User: The target is the DNA/RNA-binding protein Alba from Nitrososphaerota.

Target sequence: MILELNLSQKHLQSKETKSSKSPEERDVIFVGTKPIMTYVSATLTQLSTRPTVTIKARGKRITQAVDVSQMIVKRMDSVGYVISDVRISSDSLTSQDGKQRNVSTMEIDISKE

Starting minibinder: NEESERRKREERIIIIISFLLEMFRSMSGEEREEFIRVLVEQVKENEGDEEARRLVLLLIPLMLEMMEAEDD

Folding the sequences together gives this model.
Amino acid sequence: MILELNLSQKHLQSKETKSSKSPEERDVIFVGTKPIMTYVSATLTQLSTRPTVTIKARGKRITQAVDVSQMIVKRMDSVGYVISDVRISSDSLTSQDGKQRNVSTMEIDISKE
Amino acid sequence: NEESERRKREERIIIIISFLLEMFRSMSGEEREEFIRVLVEQVKENEGDEEARRLVLLLIPLMLEMMEAEDD
Repeated sequence: MILELNLSQKHLQSKETKSSKSPEERDVIFVGTKPIMTYVSATLTQLSTRPTVTIKARGKRITQAVDVSQMIVKRMDSVGYVISDVRISSDSLTSQDGKQRNVSTMEIDISKE
Repeated sequence: NEESERRKREERIIIIISFLLEMFRSMSGEEREEFIRVLVEQVKENEGDEEARRLVLLLIPLMLEMMEAEDD
């Protein structure tokens, strides 16, 4: 699913991307390369209508996922958000150069107490 | 009791809005423009979740008004 192709991806993406999300995937915020407030706002938006939201990150992005979760729990403590679960794993991925690499993965659940 | 749960939900939304507006006020002009683009994308990503879309759609005009007020 990661990047199908170059130019034809642009046209195909507009056709297929929307329908690939499941209801459970809307409860997951994947931390990437955008500013931290992108993920904070997305997480809070989902928490406004959902009982639990999961923040997921790989590799170096794990630090940002912790930062997002801590900002929410500490700055929104009057609402009662808590970290209800943390899951860690190591995934084996194949890089573009053909080498396999292990990548750390973290999932952080934020719920209302 | 239903009234108590509704009040709690409204208080959560107000706190979320207040927090996001406070953070927006502390941003630079370039960061603010990028953050508004993020919110517009969230409207698209929350298609089918009308309540989440309404929260984001409320924030955008409030933030645009804050940007206009600070020009003077």

Advisor: All structures and binding changes here are computed predictions, not measurements.

User: Does Phe19Met with Phe35Leu give the binder better predicted affinity than it starts with?

Advisor: No, far poorer predicted affinity. Binder Phe19, on helix 1, rests against target Leu44, Met71, Arg75 and Met76, while Phe35, on helix 2, covers target Met37 and Ser41. The variant has no reliable placement. Losing aromatic bulk may loosen the fit, but either mutation could be responsible.

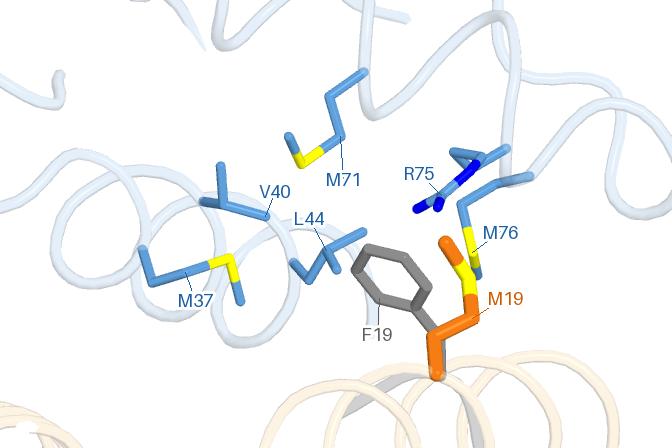
Phe19Met overlaid on the earlier pose, with the old side chain gray, the new one orange and target residues, including Leu44 and Met76, blue. Only one of the repeated predictions is pictured each time, with dashes for its possible hydrogen bonds; the text counts only contacts that most of the models share.

User: Were the binder to carry Met23Trp and Asn46Tyr, how would it fare?

Advisor: Likely far worse than the start. Binder Met23 lies against target Met37, and binder Asn46 hydrogen-bonds to target Gln46. Large rings may crowd these sites, though no dependable pose emerges to show it.

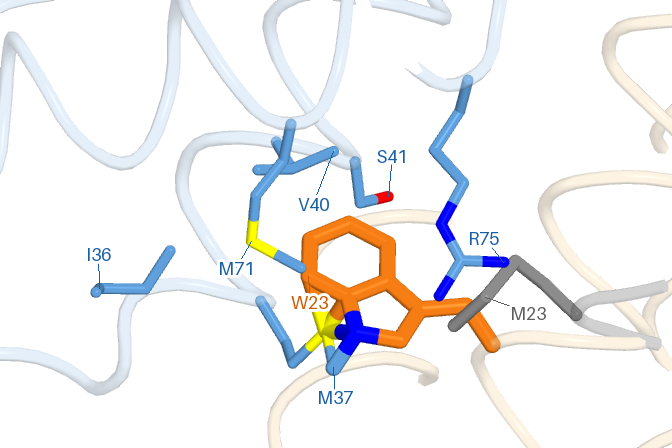
Met23Trp near target Met37, Val40 and Arg75.

User: Would Val38Ile be a step backward?

Advisor: Yes, predicted binding worsens. Val38, on binder helix 2, touches target Thr38. Isoleucine adds just one carbon, yet the docking becomes uncertain, and the contacts don't reveal why.

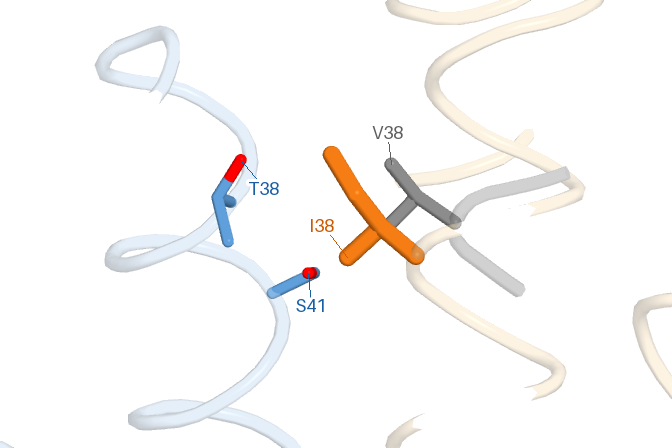
Val38Ile beside target Thr38 and Ser41.

User: Is the Glu45Gln and Asp49Leu variant predicted to bind more tightly?

Advisor: No, it is modelled as binding much less tightly. Binder Glu45 only grazes target Lys21, but Asp49, in a binder loop, hydrogen-bonds to target Thr49. Leucine's side chain cannot make that bond, which may be why the variant finds no clear pose.

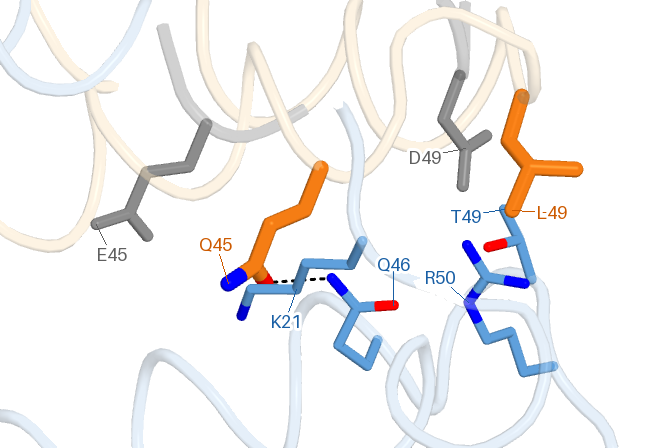
Asp49Leu and Glu45Gln with target Lys21, Gln46, Thr49 and Arg50.

User: Do Arg12Val and Lys44Leu improve the computed affinity?

Advisor: No, computed affinity is far poorer, so the starting design remains the current lead. Arg12, on binder helix 1, leans on target Val79 and Lys112, despite the latter's like charge. Binder Lys44 has no steady partner. The variant cannot be placed confidently, and the two mutations' effects cannot be separated.

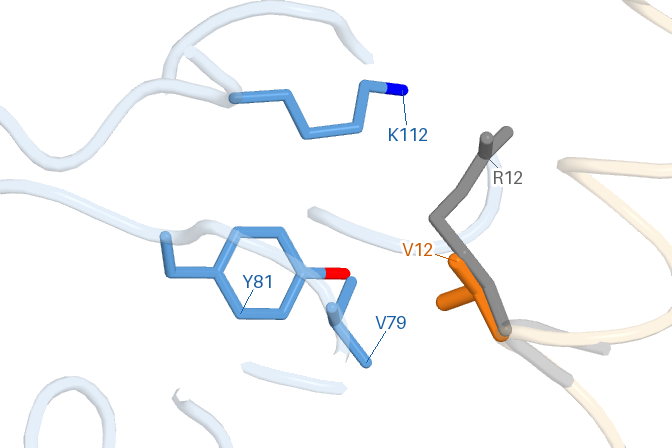
Arg12Val overlaid on the earlier pose, near target Val79, Tyr81 and Lys112.

User: How would the binder fare with Lys44Glu alone?

Advisor: Likely better, and this becomes the current lead. Neither side chain at this helix 2 position steadily touches the target, but nearby binder Glu41 gains a salt bridge to target Lys34. Replacing a positive charge with a negative one plausibly makes this stretch more attractive to that lysine.

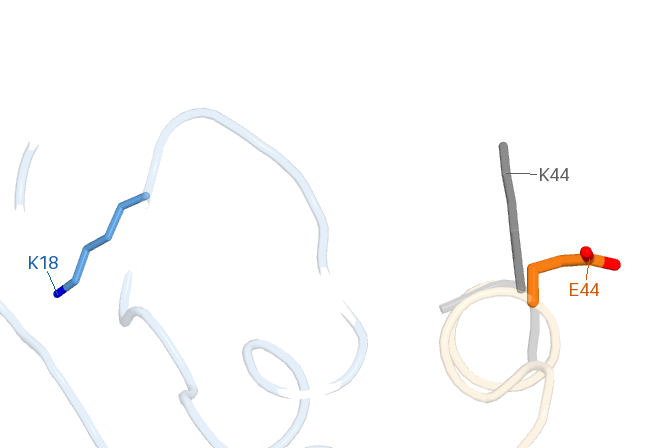
Lys44Glu with target Lys18.

User: Would adding Glu41Lys and Ala52Met be a step backward?

Advisor: Yes, predicted binding worsens sharply, and no trustworthy pose remains. Binder Glu41's bridge to target Lys34 would give way to repulsion. Ala52, on binder helix 3, skims target Thr45, Ser48 and Thr49, where methionine may lack room. Either could account for the loss.

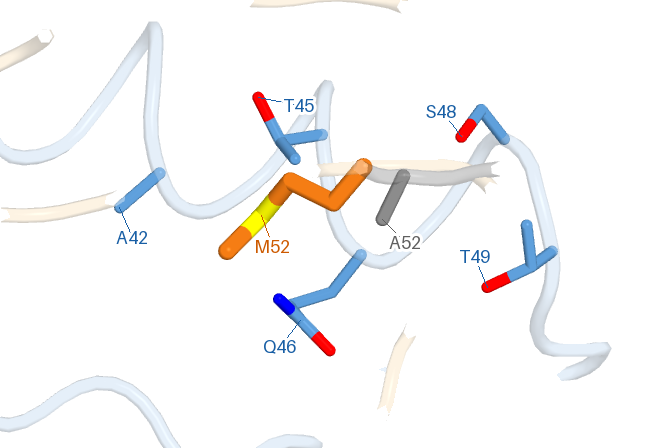
Ala52Met overlaid on the earlier pose, near target Thr45, Ser48 and Thr49.

User: Is the Phe19Val and Leu20Met variant expected to bind more tightly than the current lead?

Advisor: Yes, more tightly in the prediction, so both mutations are kept. Binder Val19 retains target Leu44 and Met76 but gives up Met71 and Arg75. Binder Met20 keeps target Leu44 and loses Ser41.

The pose shifts: binder Ile16 gains target Leu47, and binder Met23 gains target Leu44 and Arg75. Meanwhile, binder Arg12, Ile15 and Met27 release target Val79, Met76 and Met37, respectively. The benefit may come from helix 1 reseating on this hydrophobic patch, though neither mutation can be credited alone.

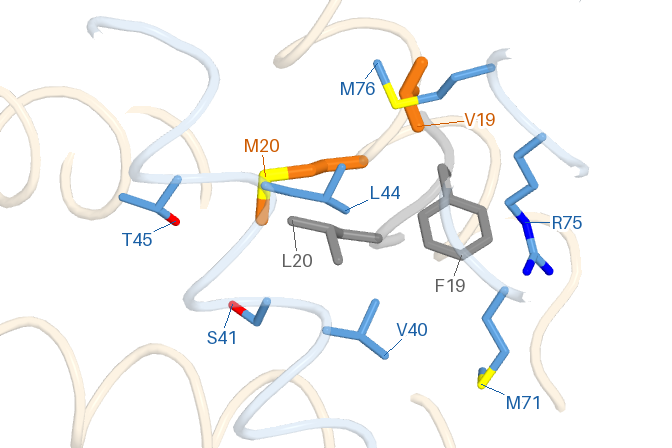
Phe19Val and Leu20Met with target Ser41, Leu44, Arg75 and Met76.

User: Do Arg12Leu and Ile13Met give better modelled affinity?

Advisor: No, modelled affinity is much poorer. Binder position 12 trades several glancing contacts for packing against target Tyr81, while position 13 loses its light touch on target Ser48. The binder moves, separating its Val19 and Met23 from target Leu44, and its Gln42 stops packing against target Ser41. Those central losses probably outweigh the gain at the edge.

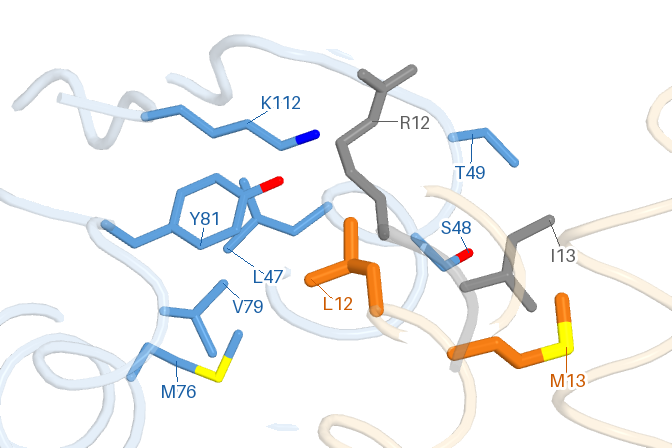
Arg12Leu and Ile13Met near target Ser48 and Tyr81.

User: Were it to carry Phe35Val and Gln42Arg, how would it compare?

Advisor: Likely far worse than the current lead. Binder Phe35 covers target Met37 and Ser41, and binder Gln42 hydrogen-bonds to that same serine. The new arrangement is uncertain, but valine may leave a gap, and arginine may be too long to preserve the bond.

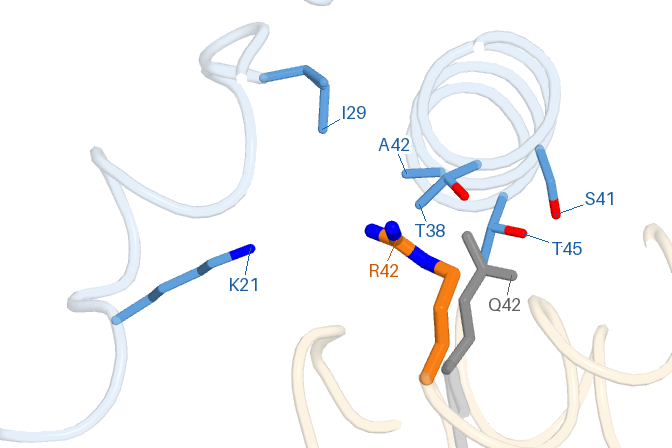
Gln42Arg overlaid on the earlier pose, near target Ser41 and Thr45.

User: Would Leu55Phe set the binder back?

Advisor: No, the prediction is more like standing still, so leucine stays. On binder helix 3, the ring keeps leucine's contact with target Thr45 and adds Ser48. Binder Val56 also reaches target Thr45, but binder Val19 loses target Leu44, perhaps cancelling the gains.

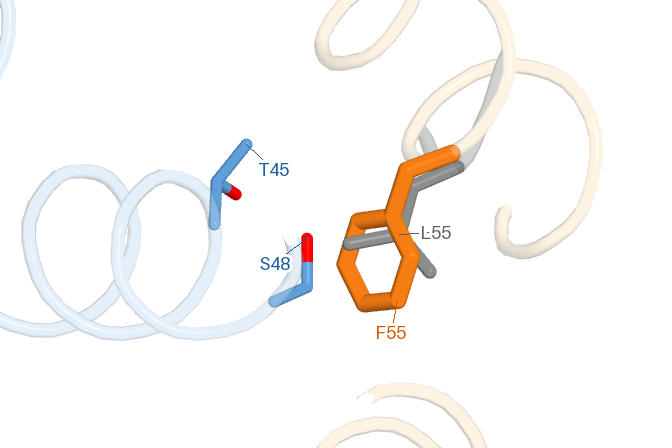
Leu55Phe beside target Thr45 and Ser48.

User: Does Glu51Ser tighten predicted binding?

Advisor: No, it is expected to bind about as tightly, and it is not kept. Binder Glu51 rests against target Thr49, which the shorter serine scarcely reaches. That contact seems to contribute little.

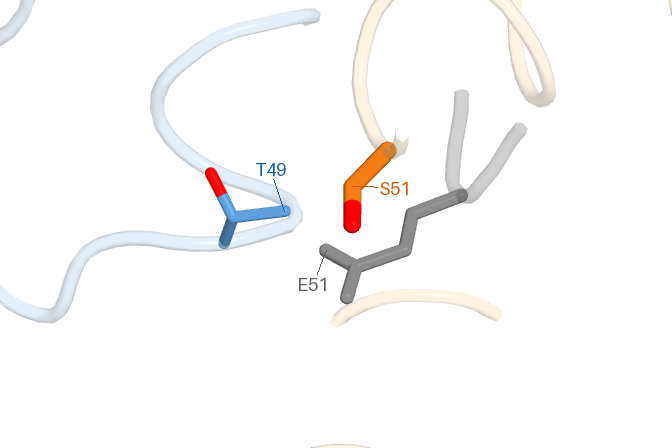
Glu51Ser beside target Thr49.

User: Do Ile16His and Phe35Ala raise the expected affinity?

Advisor: No, expected affinity falls steeply, with no convincing docking. Binder Ile16 nestles among target Leu44, Leu47, Ser48 and Met76, a mostly oily site that probably disfavors polar histidine. Alanine also removes the binder's ring over target Met37 and Ser41, so both mutations are suspects.

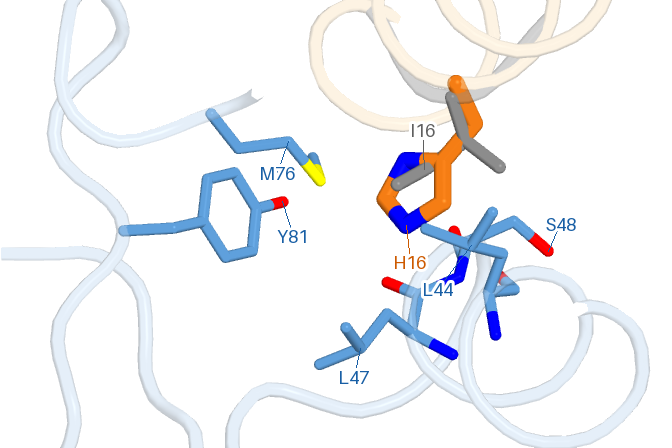
Ile16His overlaid on the earlier pose, among target Leu44, Leu47, Ser48 and Met76.

User: How would a variant with Ile13Leu and Leu55Ile fare?

Advisor: Likely worse than the current lead. Binder position 13 brushes target Ser48 either way. Binder position 55 loses its packing against target Thr45 and merely grazes Ser48 and Thr49, suggesting that branching closer to the backbone fits less well there.

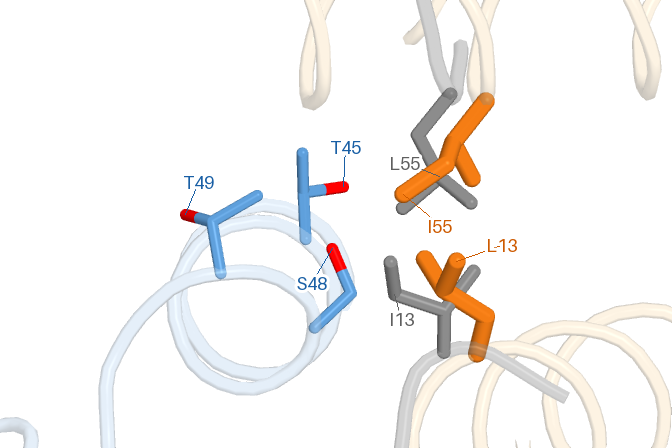
Leu55Ile and Ile13Leu with target Thr45, Ser48 and Thr49.

User: Would Phe35Leu with Leu55Ile be a step backward?

Advisor: Yes, modelled binding worsens greatly. Binder Ile55 again misses target Thr45, and binder Leu35 hardly reaches target Met37 and Ser41, although binder Met27 regains that methionine. The drop exceeds that of the previous variant, which shares Leu55Ile, hinting that the missing ring carries its own cost.

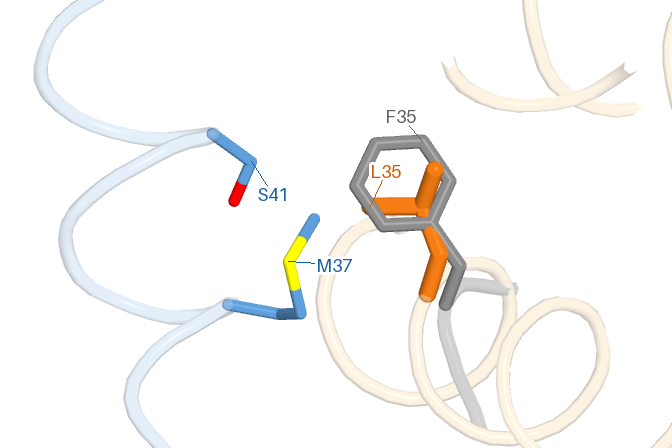
Phe35Leu beside target Met37 and Ser41.

User: Is the Val38Ile and Glu51Asn variant predicted to bind more tightly?

Advisor: Yes, predicted binding is tighter, making this the current lead. Binder Ile38 keeps target Thr38 and extends to Met37, while binder Asn51 meets target Thr49 as glutamate does. The added hydrophobic contact may help, but Val38Ile alone harms the starting design. Any benefit from it presumably depends on Asn51 or the mutations already kept.

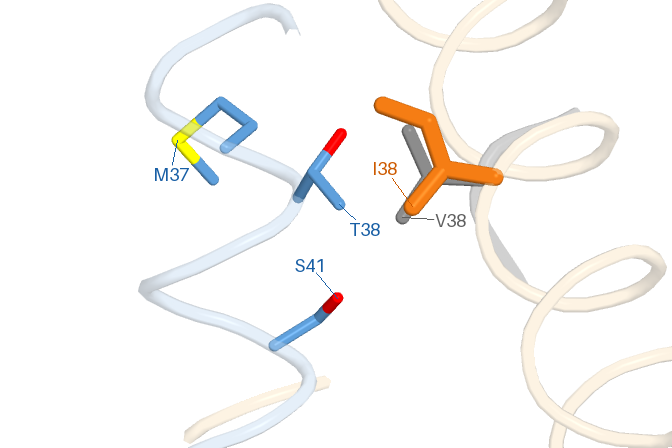
Val38Ile with target Met37, Thr38 and Ser41.

User: Does Arg12Lys give better computed affinity than the current lead has?

Advisor: No, computed affinity is about equal, so arginine stays. Binder Arg12 only skirts the target, whereas lysine hydrogen-bonds to the backbone of target Arg50, and binder Val19 gains target Arg75. A bond at the rim may add little because water competes for it.

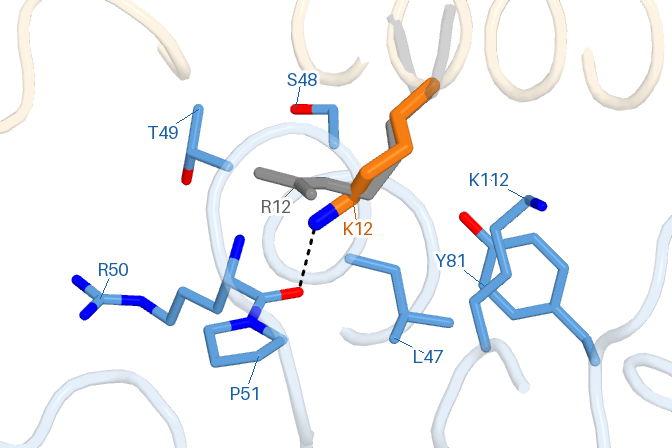
Arg12Lys near target Arg50, Tyr81 and Lys112.

User: Which design is best overall?

Advisor: The one carrying Phe19Val, Leu20Met, Val38Ile, Lys44Glu and Glu51Asn. It is predicted to bind far better than the start, with a confidently modelled interface.

Final sequence: NEESERRKREERIIIIISVMLEMFRSMSGEEREEFIRILVEQVEENEGDENARRLVLLLIPLMLEMMEAEDD

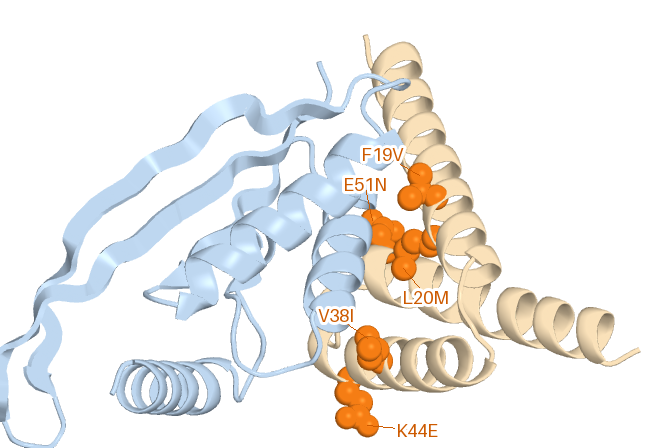
The final complex, with the target pale blue, the binder pale orange and the mutated side chains as orange spheres.

User: What does this target want from a binder?

Advisor: The predictions favor a hydrophobic face centered on target Leu44 and extending to Val40, Leu47 and Met76. Binder Ile16, Val19, Met20 and Met23 supply it, and their combined fit seems to matter more than bulk. Over target Met37, they favor the binder's aromatic Phe35, joined in the final design by Ile38. Every variant replacing Phe35 fares far worse, though each carries a second mutation.

Around this core, the favored design hydrogen-bonds its Gln42 to target Ser41 and Thr45, and sets its Leu55 against that threonine. Acidic side chains suit the target's nearby positive charges: binder Glu22 pairs with target Arg75, and binder Glu45 ends up paired with target Lys34, while binder Glu44 appears to help indirectly.

Mostly on the evidence of paired mutations, the predictions discourage a polar residue at binder position 16, a smaller one at 35, isoleucine at 55, positive charge around 41 and 44, and edge contacts gained at the expense of packing against target Leu44.